# Reshaping a minibinder for SecB, side chain by side chain

The surface this binder covers on SecB, a protein-export chaperone from *Peptostreptococcus*, is a partly hydrophobic helical face. The target's N-terminal loop and strand border it, along with a loop near the C-terminus. The binder has 88 residues and meets this surface mainly through helices 1 and 2.

Target sequence: MESNSILEFRDYKVKGVIFKINENYEGNSVDLDFRMRSRYRFLNDNMNEFLTELNVEIFSNAEEKNYPFTMNLVVEGFFKVNSNNENIINDMVTKNSISILFPYVRSLVSTYTSNSNVNTLILPPINVLKLVEEN

Starting binder: NASKEEIEDFISDFAYYAEDLDEESSLNLFLTAVQAALKFFYKIPGKKVNKEDFVVAFGDVAKAAGLDDEAVKEIIEEAEEAVDEAEN

Here is the predicted structure of the unmutated complex.
Amino acid sequence: MESNSILEFRDYKVKGVIFKINENYEGNSVDLDFRMRSRYRFLNDNMNEFLTELNVEIFSNAEEKNYPFTMNLVVEGFFKVNSNNENIINDMVTKNSISILFPYVRSLVSTYTSNSNVNTLILPPINVLKLVEEN
Amino acid sequence: NASKEEIEDFISDFAYYAEDLDEESSLNLFLTAVQAALKFFYKIPGKKVNKEDFVVAFGDVAKAAGLDDEAVKEIIEEAEEAVDEAEN
């Protein structure tokens, strides 16, 4: 596939999904508890090929906190930057790669919850760059 | 086939991100997003996209994000080429 983008999205991998219903859950609604961390690793000396990994936690400790379920998922993207400019590379790593991967996270969450005995969770529009910066 | 709505749902966050980006950065994000959307919908056996729906969805979301006509045209062309390559 040819692309005119500065950032190429080359491949992705779902590294793990943990989903566990809280069978003792009591209630009809809860506020979303959602946390996300990112990390990256360069694959070559040019620092223009890299992996970005998103680790997502939803409703951690559901039994203790009376959430309807707990979910953890890890998604990894493989990217290439068509630039040698250090500032552009850094922006692609810290911003664009995360933004590109978030729809995969949204889809996984909705898929697992929709196929379970819980209300389907569709993550709201989130500025993921602001969220990751807080974590 | 993925519906236009499913495609728009996948890419809708990019319009939101574009609010904090300049035109060039928004364009580059959308061009990368074409690749991501294509991989997402074509990896599922038996599921793929209707070309018109894919192209219109990207055009509509890019317009809603405030990109000018030239940038939208470039995104549409990228989306057209991406679907053609995936199907040939």
């Amino acid at each position: 596939m040819e692309s005119n983008s500065i950032l190429e999205f080359r491949d992705y991998k779902v590294k793990g999904v943990i989903f566990k219903i809280n069978e003792n859950y009591e209630g009809n609604s809860v506020d979303l508890d959602f946390r996300m961390r990112s990390r990256y690793r360069f694959l070559n000396d040019n620092m223009n090929e890299f992996l970005t990994e998103l680790n997502v936690e939803i409703f951690s400790n559901a039994e203790e906190k009376n959430y309807p379920f707990t979910m953890n998922l890890v998604v990894e993207g493989f990217f290439k930057v068509n630039s040698n400019n250090e500032n552009i590379i850094n922006d692609m790593v810290t911003k664009n790669s995360i933004s590109i991967l978030f729809p995969y996270v949204r889809s996984l969450v909705s898929t697992y919850t929709s196929n379970s005995n819980v209300n389907t969770l569709i993550l709201p529009p989130i500025n993921v760059l602001k969220l990751v910066e807080e974590n | 086939n993925a519906s236009k709505e499913e495609i728009e749902d996948f890419i809708s966050d990019f319009a939101y991100y574009a609010e904090d980006l300049d035109e060039e950065s928004s364009l580059n994000l959308f061009l990368t997003a074409v690749q991501a959307a294509l991989k997402f919908f074509y990896k599922i056996p038996g599921k793929k996209v209707n070309k018109e729906d894919f192209v219109v969805a990207f055009g509509d979301v890019a317009k809603a994000a405030g990109l000018d006509d030239e940038a939208v045209k470039e995104i549409i062309e990228e989306a057209e080429e991406a679907v053609d390559e995936a199907e040939n």

All structures and outcomes here come from computation, not experiment. Each round modifies the running best, and residues belong to the binder unless marked as SecB's or the target's.

## Round 1: K39V

What does a short, branched side chain do late in helix 2?

Result: Predicted affinity is about the same, and the starting design stays. K39 lies against target F9 and R10, hydrogen-bonding to the latter's backbone. Valine gives up that bond but touches target F9 and Y12, perhaps an even trade.

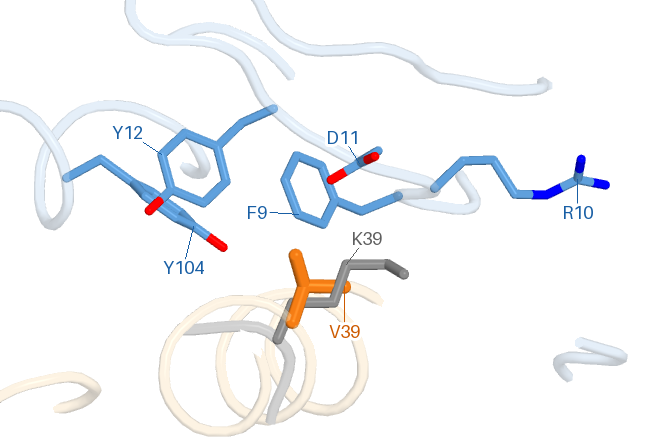
K39V near target F9, R10 and Y12, with the old side chain gray, the new one orange and target residues blue. These views use one predicted model apiece and draw its polar contacts as dashes; the description keeps to bonds found in a majority of the models.

## Round 2: K39E + K43M

How does helix 2 fare with glutamate and methionine replacing these lysines?

Result: The pair is disfavored by the calculation. M43 keeps the lysine's contact with target Y12. E39 loses the backbone bond to target R10 and sits near target D11, so repulsion between acids may contribute.

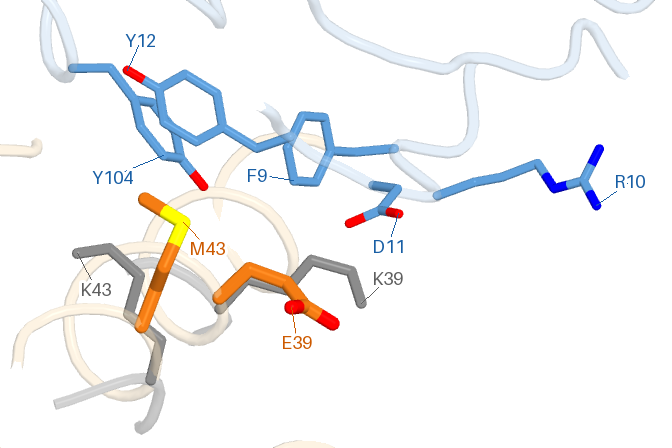
K39E + K43M beside target F9, R10, D11 and Y12.

## Round 3: T32L + E85A

What if polar residues in helices 2 and 4 turn nonpolar?

Result: Predicted affinity is far lower, and no reliable binding pose emerges. T32 normally hydrogen-bonds to the backbone of target L7, while E85 touches target M1. Leucine is bulkier and lacks threonine's hydroxyl, a plausible problem, though either replacement could be responsible.

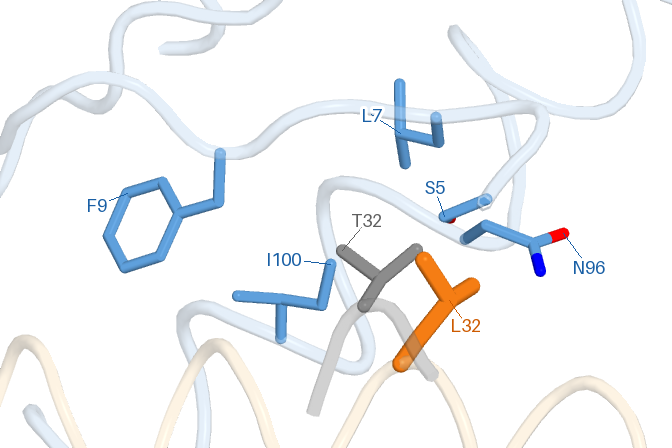
T32L among target L7, F9 and I100.

## Round 4: N28D + E81K

What follows from adding an acid to helix 2 and reversing a charge on helix 4?

Result: This design comes out far ahead in the prediction and becomes the running best. Where N28 simply rests against target I6, D28 also touches target S5 and hydrogen-bonds to the backbone of target I6 and L7. Carboxylates suit exposed backbone NH groups, and position 81 has no steady contact before or after. That makes D28 the likelier cause, although it is not tested alone.

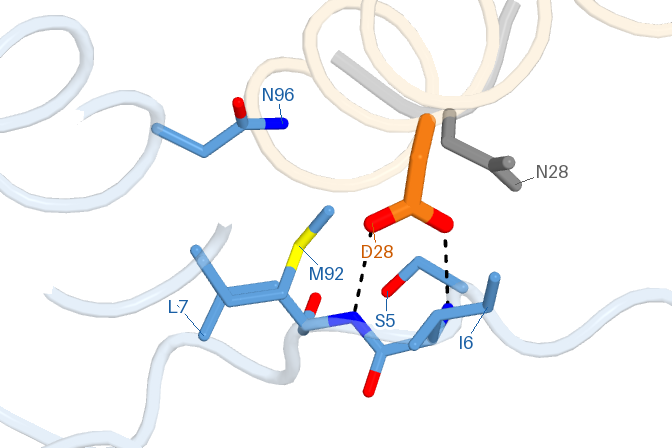
N28D beside target S5, I6 and L7.

## Round 5: D28E + L29I

Do conservative replacements in helix 2 matter?

Result: The variant is expected to be a much weaker binder. E28 preserves the aspartate's backbone bonds, but I29 only grazes the patch where L29 nestles against target N96, S99 and I100. Isoleucine branches closer to the backbone and may fit less well.

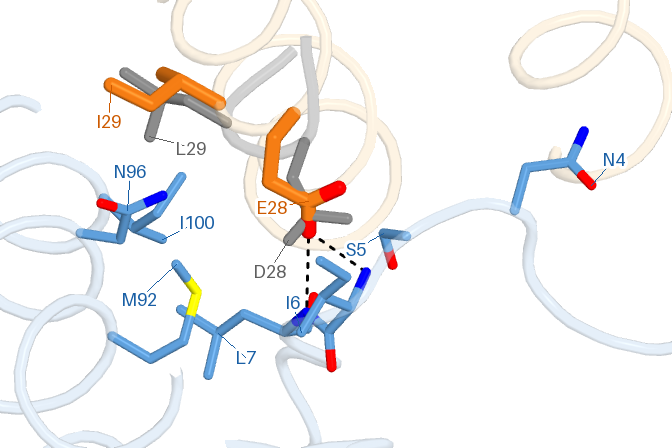
D28E + L29I with target I6, L7, N96 and I100.

## Round 6: F40L

What changes when leucine replaces this aromatic ring in helix 2?

Result: The calculation strongly disfavors it. F40 contacts target Y104 and S107, with a backbone hydrogen bond to the tyrosine. Leucine still touches the tyrosine but loses the bond and the serine contact, suggesting that the ring's size and flat shape matter.

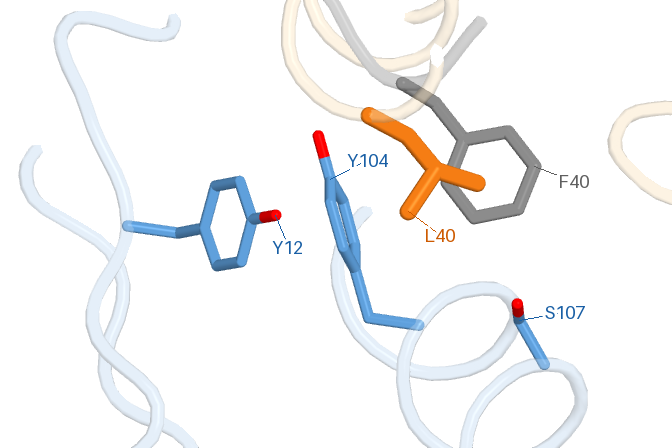
F40L next to target Y104 and S107.

## Round 7: D13P + S25G

How do proline in helix 1 and glycine in helix 2 fare?

Result: They come out behind in the prediction. D13 touches target F102 and forms a salt bridge with target R106, whereas proline meets only target P125. G25 loses the serine's backbone hydrogen bond with target N96. Both new residues also tend to destabilize helices, which may add to the cost.

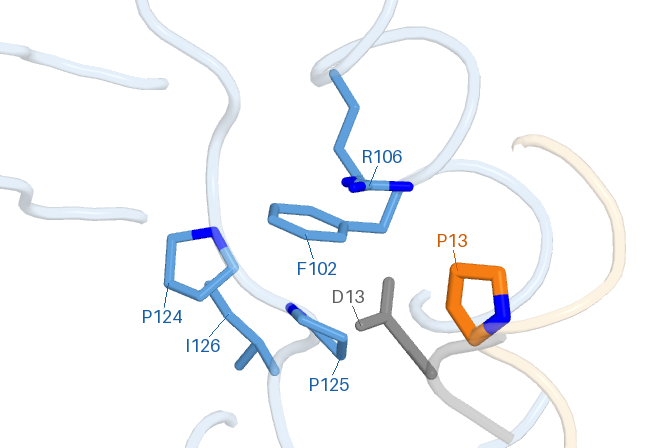
D13P near target F102, R106 and P125.

## Round 8: Y17I + L29A

What happens with smaller side chains on both main helices?

Result: Predicted affinity drops sharply, and the binder cannot be placed with confidence. In the running best, Y17 covers target S99, N127, V128 and L129, while L29 lies on the helical face. Shrinking both probably removes too much contact.

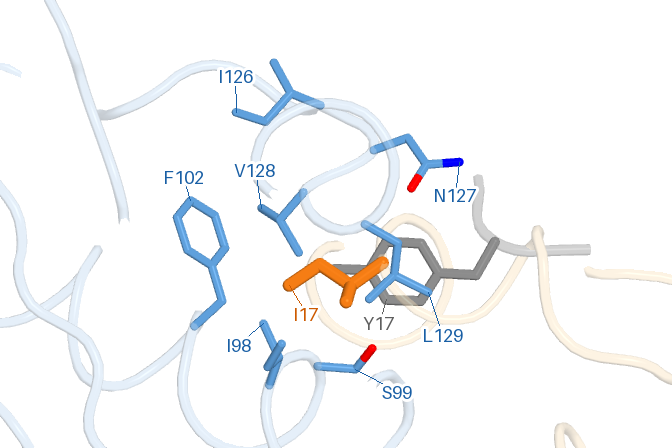
Y17I, overlaid on the earlier design's pose, near target S99, V128 and L129.

## Round 9: L21W + T32H

What about larger rings in helix 2 and the loop before it?

Result: This pair falls far behind in the prediction, with no trustworthy pose. L21 ordinarily touches target K95 and L129, and T32 sits against target L7, F9 and I100. Crowding is possible, but there are no new contacts to confirm it.

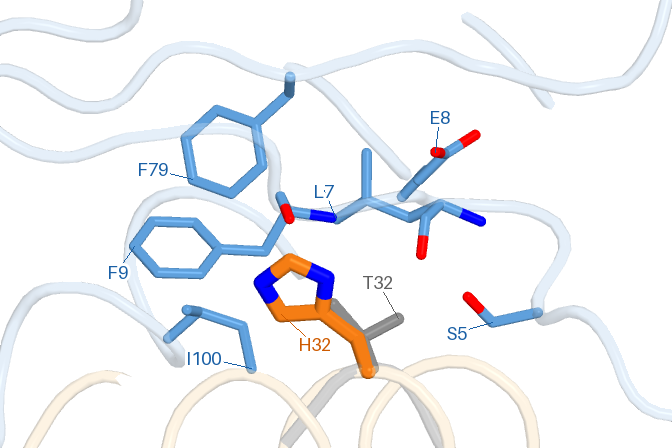
T32H, overlaid on the earlier design's pose, among target L7, F9 and I100.

## Round 10: Y17F

What does removing this hydroxyl from helix 1 do?

Result: Predicted affinity is higher, making this the running best. The ring keeps its contacts with target S99, V128 and L129 and exchanges target N127 for F102. Phenylalanine may settle more easily than tyrosine against these largely nonpolar neighbors.

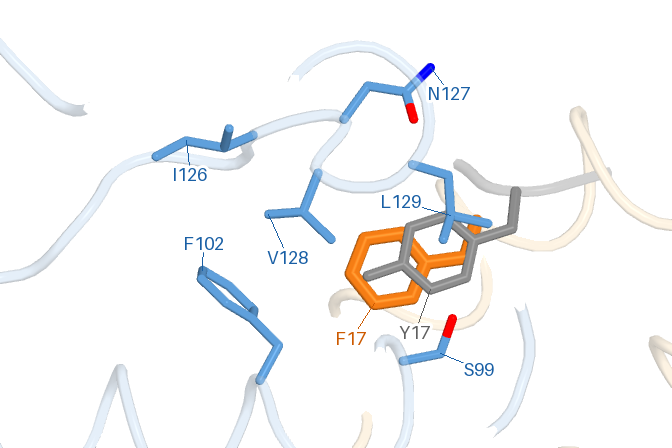
Y17F beside target S99, F102, N127 and V128.

## Round 11: F14H + D20Q

How does helix 1 respond to a polar ring and a neutralized acid?

Result: A weaker binder is expected. F14 touches target S99 and P103; histidine stays by the proline and hydrogen-bonds to the serine's backbone. Q20, however, loses D20's salt bridge to target K130 and its hydrogen bonds with target K95 and N127, which may outweigh that gain.

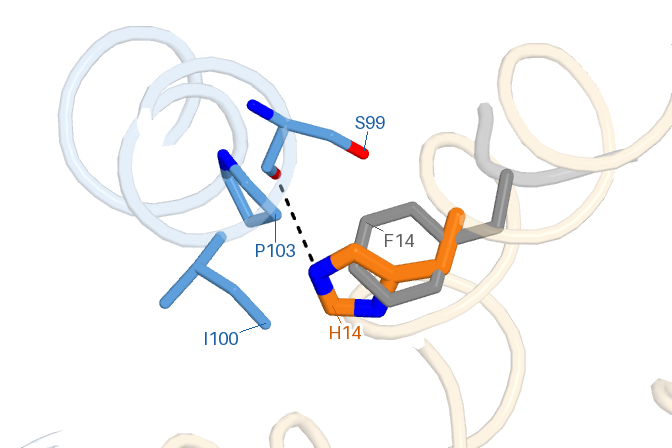
F14H with target S99, I100 and P103.

## Round 12: L29Q

What if this helix 2 leucine becomes a similarly sized amide?

Result: The replacement is heavily disfavored by the calculation, leaving the pose uncertain. Leucine's snug, nonpolar fit against target N96, S99 and I100 appears important, consistent with the paired rounds involving isoleucine and alanine.

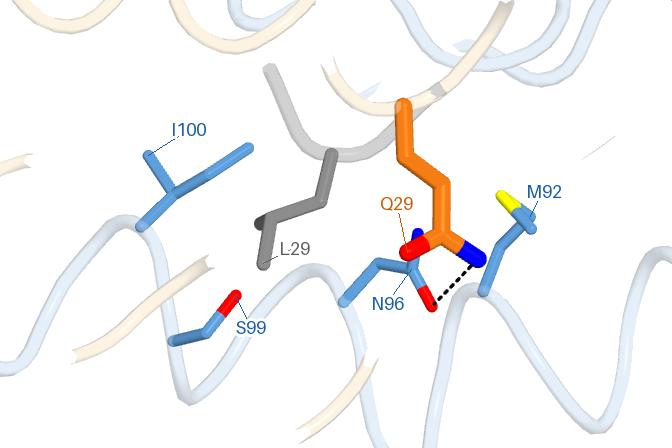
L29Q among target N96, S99 and I100.

## Round 13: S12A + F17D

What comes of giving helix 1 an alanine and trading a ring for an acid?

Result: The pair is favored by the calculation and becomes the running best. D17 gives up the ring's contact with target F102 but hydrogen-bonds to target S99 and the backbone of target V128. A12 touches target P125, where serine had no steady partner. Either gain could explain the outcome.

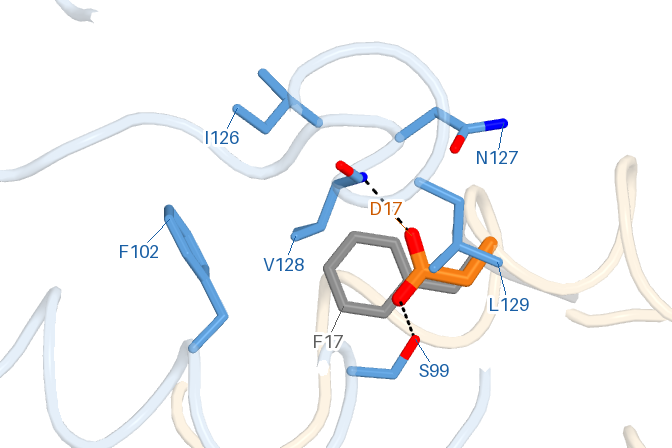
F17D near target S99, F102 and V128.

## Round 14: F14A + D17E

How do a trimmed side chain and a longer acid affect helix 1?

Result: Predicted affinity is much lower. E17 reaches target K130 for a salt bridge but abandons the aspartate's hydrogen bonds, and A14 retains little of F14's contact with target S99. Acid length may matter, though the missing ring could too.

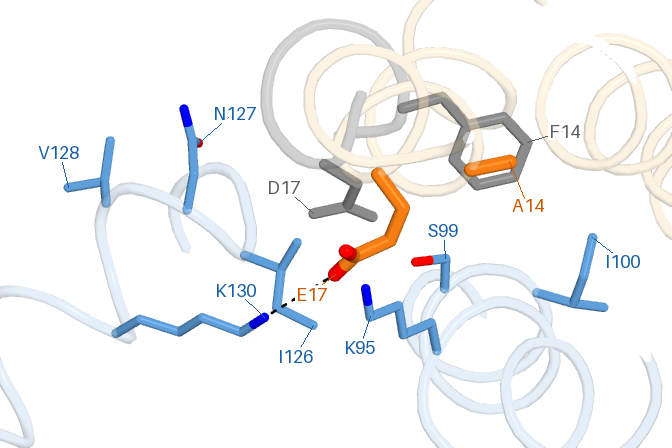
F14A + D17E with target K95, S99, V128 and K130.

## Round 15: K81Q

Does this positive charge on helix 4 make a difference?

Result: The prediction is essentially unchanged, and K81 stays. Lysine only brushes target N4 and glutamine finds no lasting partner, as might be expected of a peripheral position.

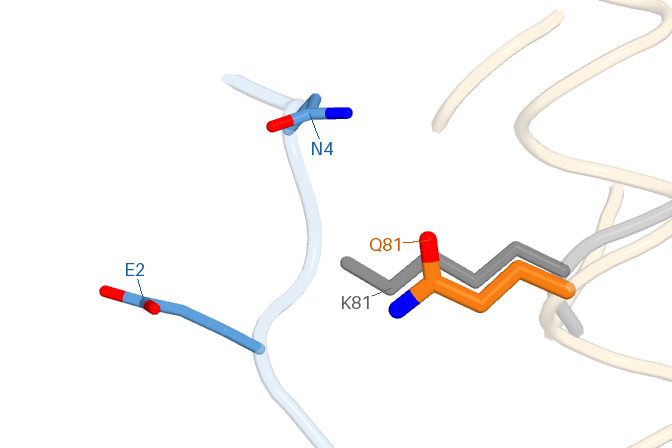
K81Q near target E2 and N4.

## Round 16: S25N

What does a larger polar side chain do early in helix 2?

Result: The designs come out roughly level in the prediction, so S25 remains. Asparagine keeps the backbone bond with target N96, hydrogen-bonds to target D91 and touches target M92, while E24 loses contact with target I6. The added contacts bring no evident benefit.

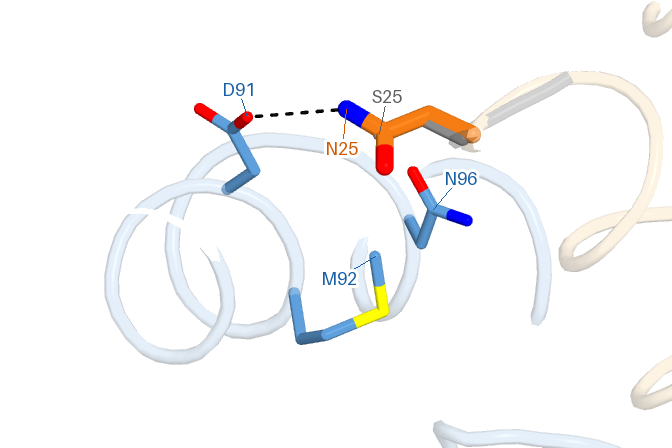
S25N beside target D91, M92 and N96.

## Round 17: D17F + K39H

What if phenylalanine returns to helix 1 alongside a histidine in helix 2?

Result: Predicted affinity is lower. F17 regains target F102 but forfeits the aspartate's hydrogen bonds, and neighboring A12 and D13 lose contacts too. H39 exchanges the backbone bond to target R10 for hydrogen bonds to target D11 and Y104. The helix 1 losses may dominate, but the effects cannot be separated.

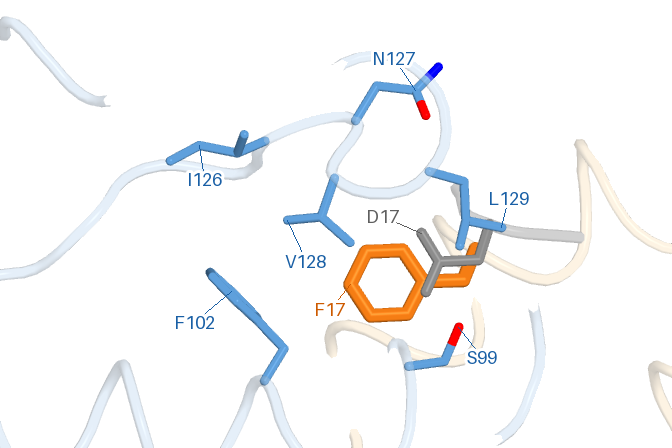
D17F near target S99, F102 and V128.

## The final design: S12A + Y17D + N28D + E81K

The overall best is the design from round 13. It has a confidently modelled interface and is expected to be a much stronger binder than the start.

Final sequence: NASKEEIEDFIADFAYDAEDLDEESSLDLFLTAVQAALKFFYKIPGKKVNKEDFVVAFGDVAKAAGLDDEAVKEIIEEAEKAVDEAEN

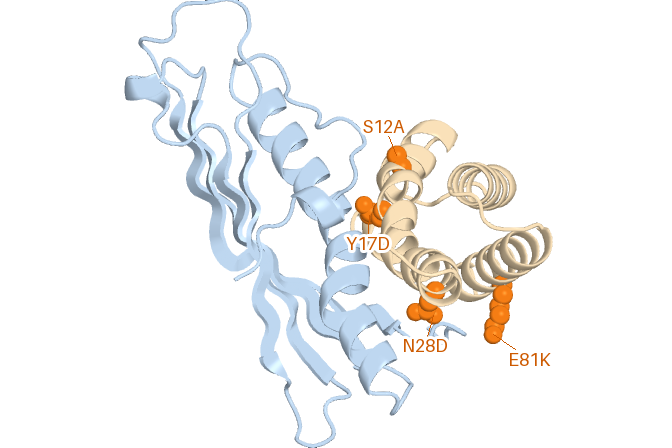
The final complex, with SecB pale blue, the binder pale orange and side chains that differ from the start as orange spheres.

## What SecB wants from a binder

The predictions favor short acids that can reach the target's backbone: D28 at target I6 and L7, and D17 at target V128, where it also bonds to the side chain of target S99. Each arrives with a second replacement, so its contribution is inferred. Position 17 also accepts a ring, with phenylalanine preferred to tyrosine.

On the helical face, single replacements support leucine at 29 and phenylalanine at 40. Paired replacements suggest keeping the small, hydrogen-bonding T32, the aromatic F14, and the salt bridges from D13 and D20 to target R106 and K130. Positions 25, 39 and 81 allow some variation.

The calculations argue against making position 29 polar or swapping the ring at 40 for leucine. More tentatively, they discourage longer acids at 17 and 28, bulk at 32, helix breakers at the interface, and a negative charge at 39 beside target D11.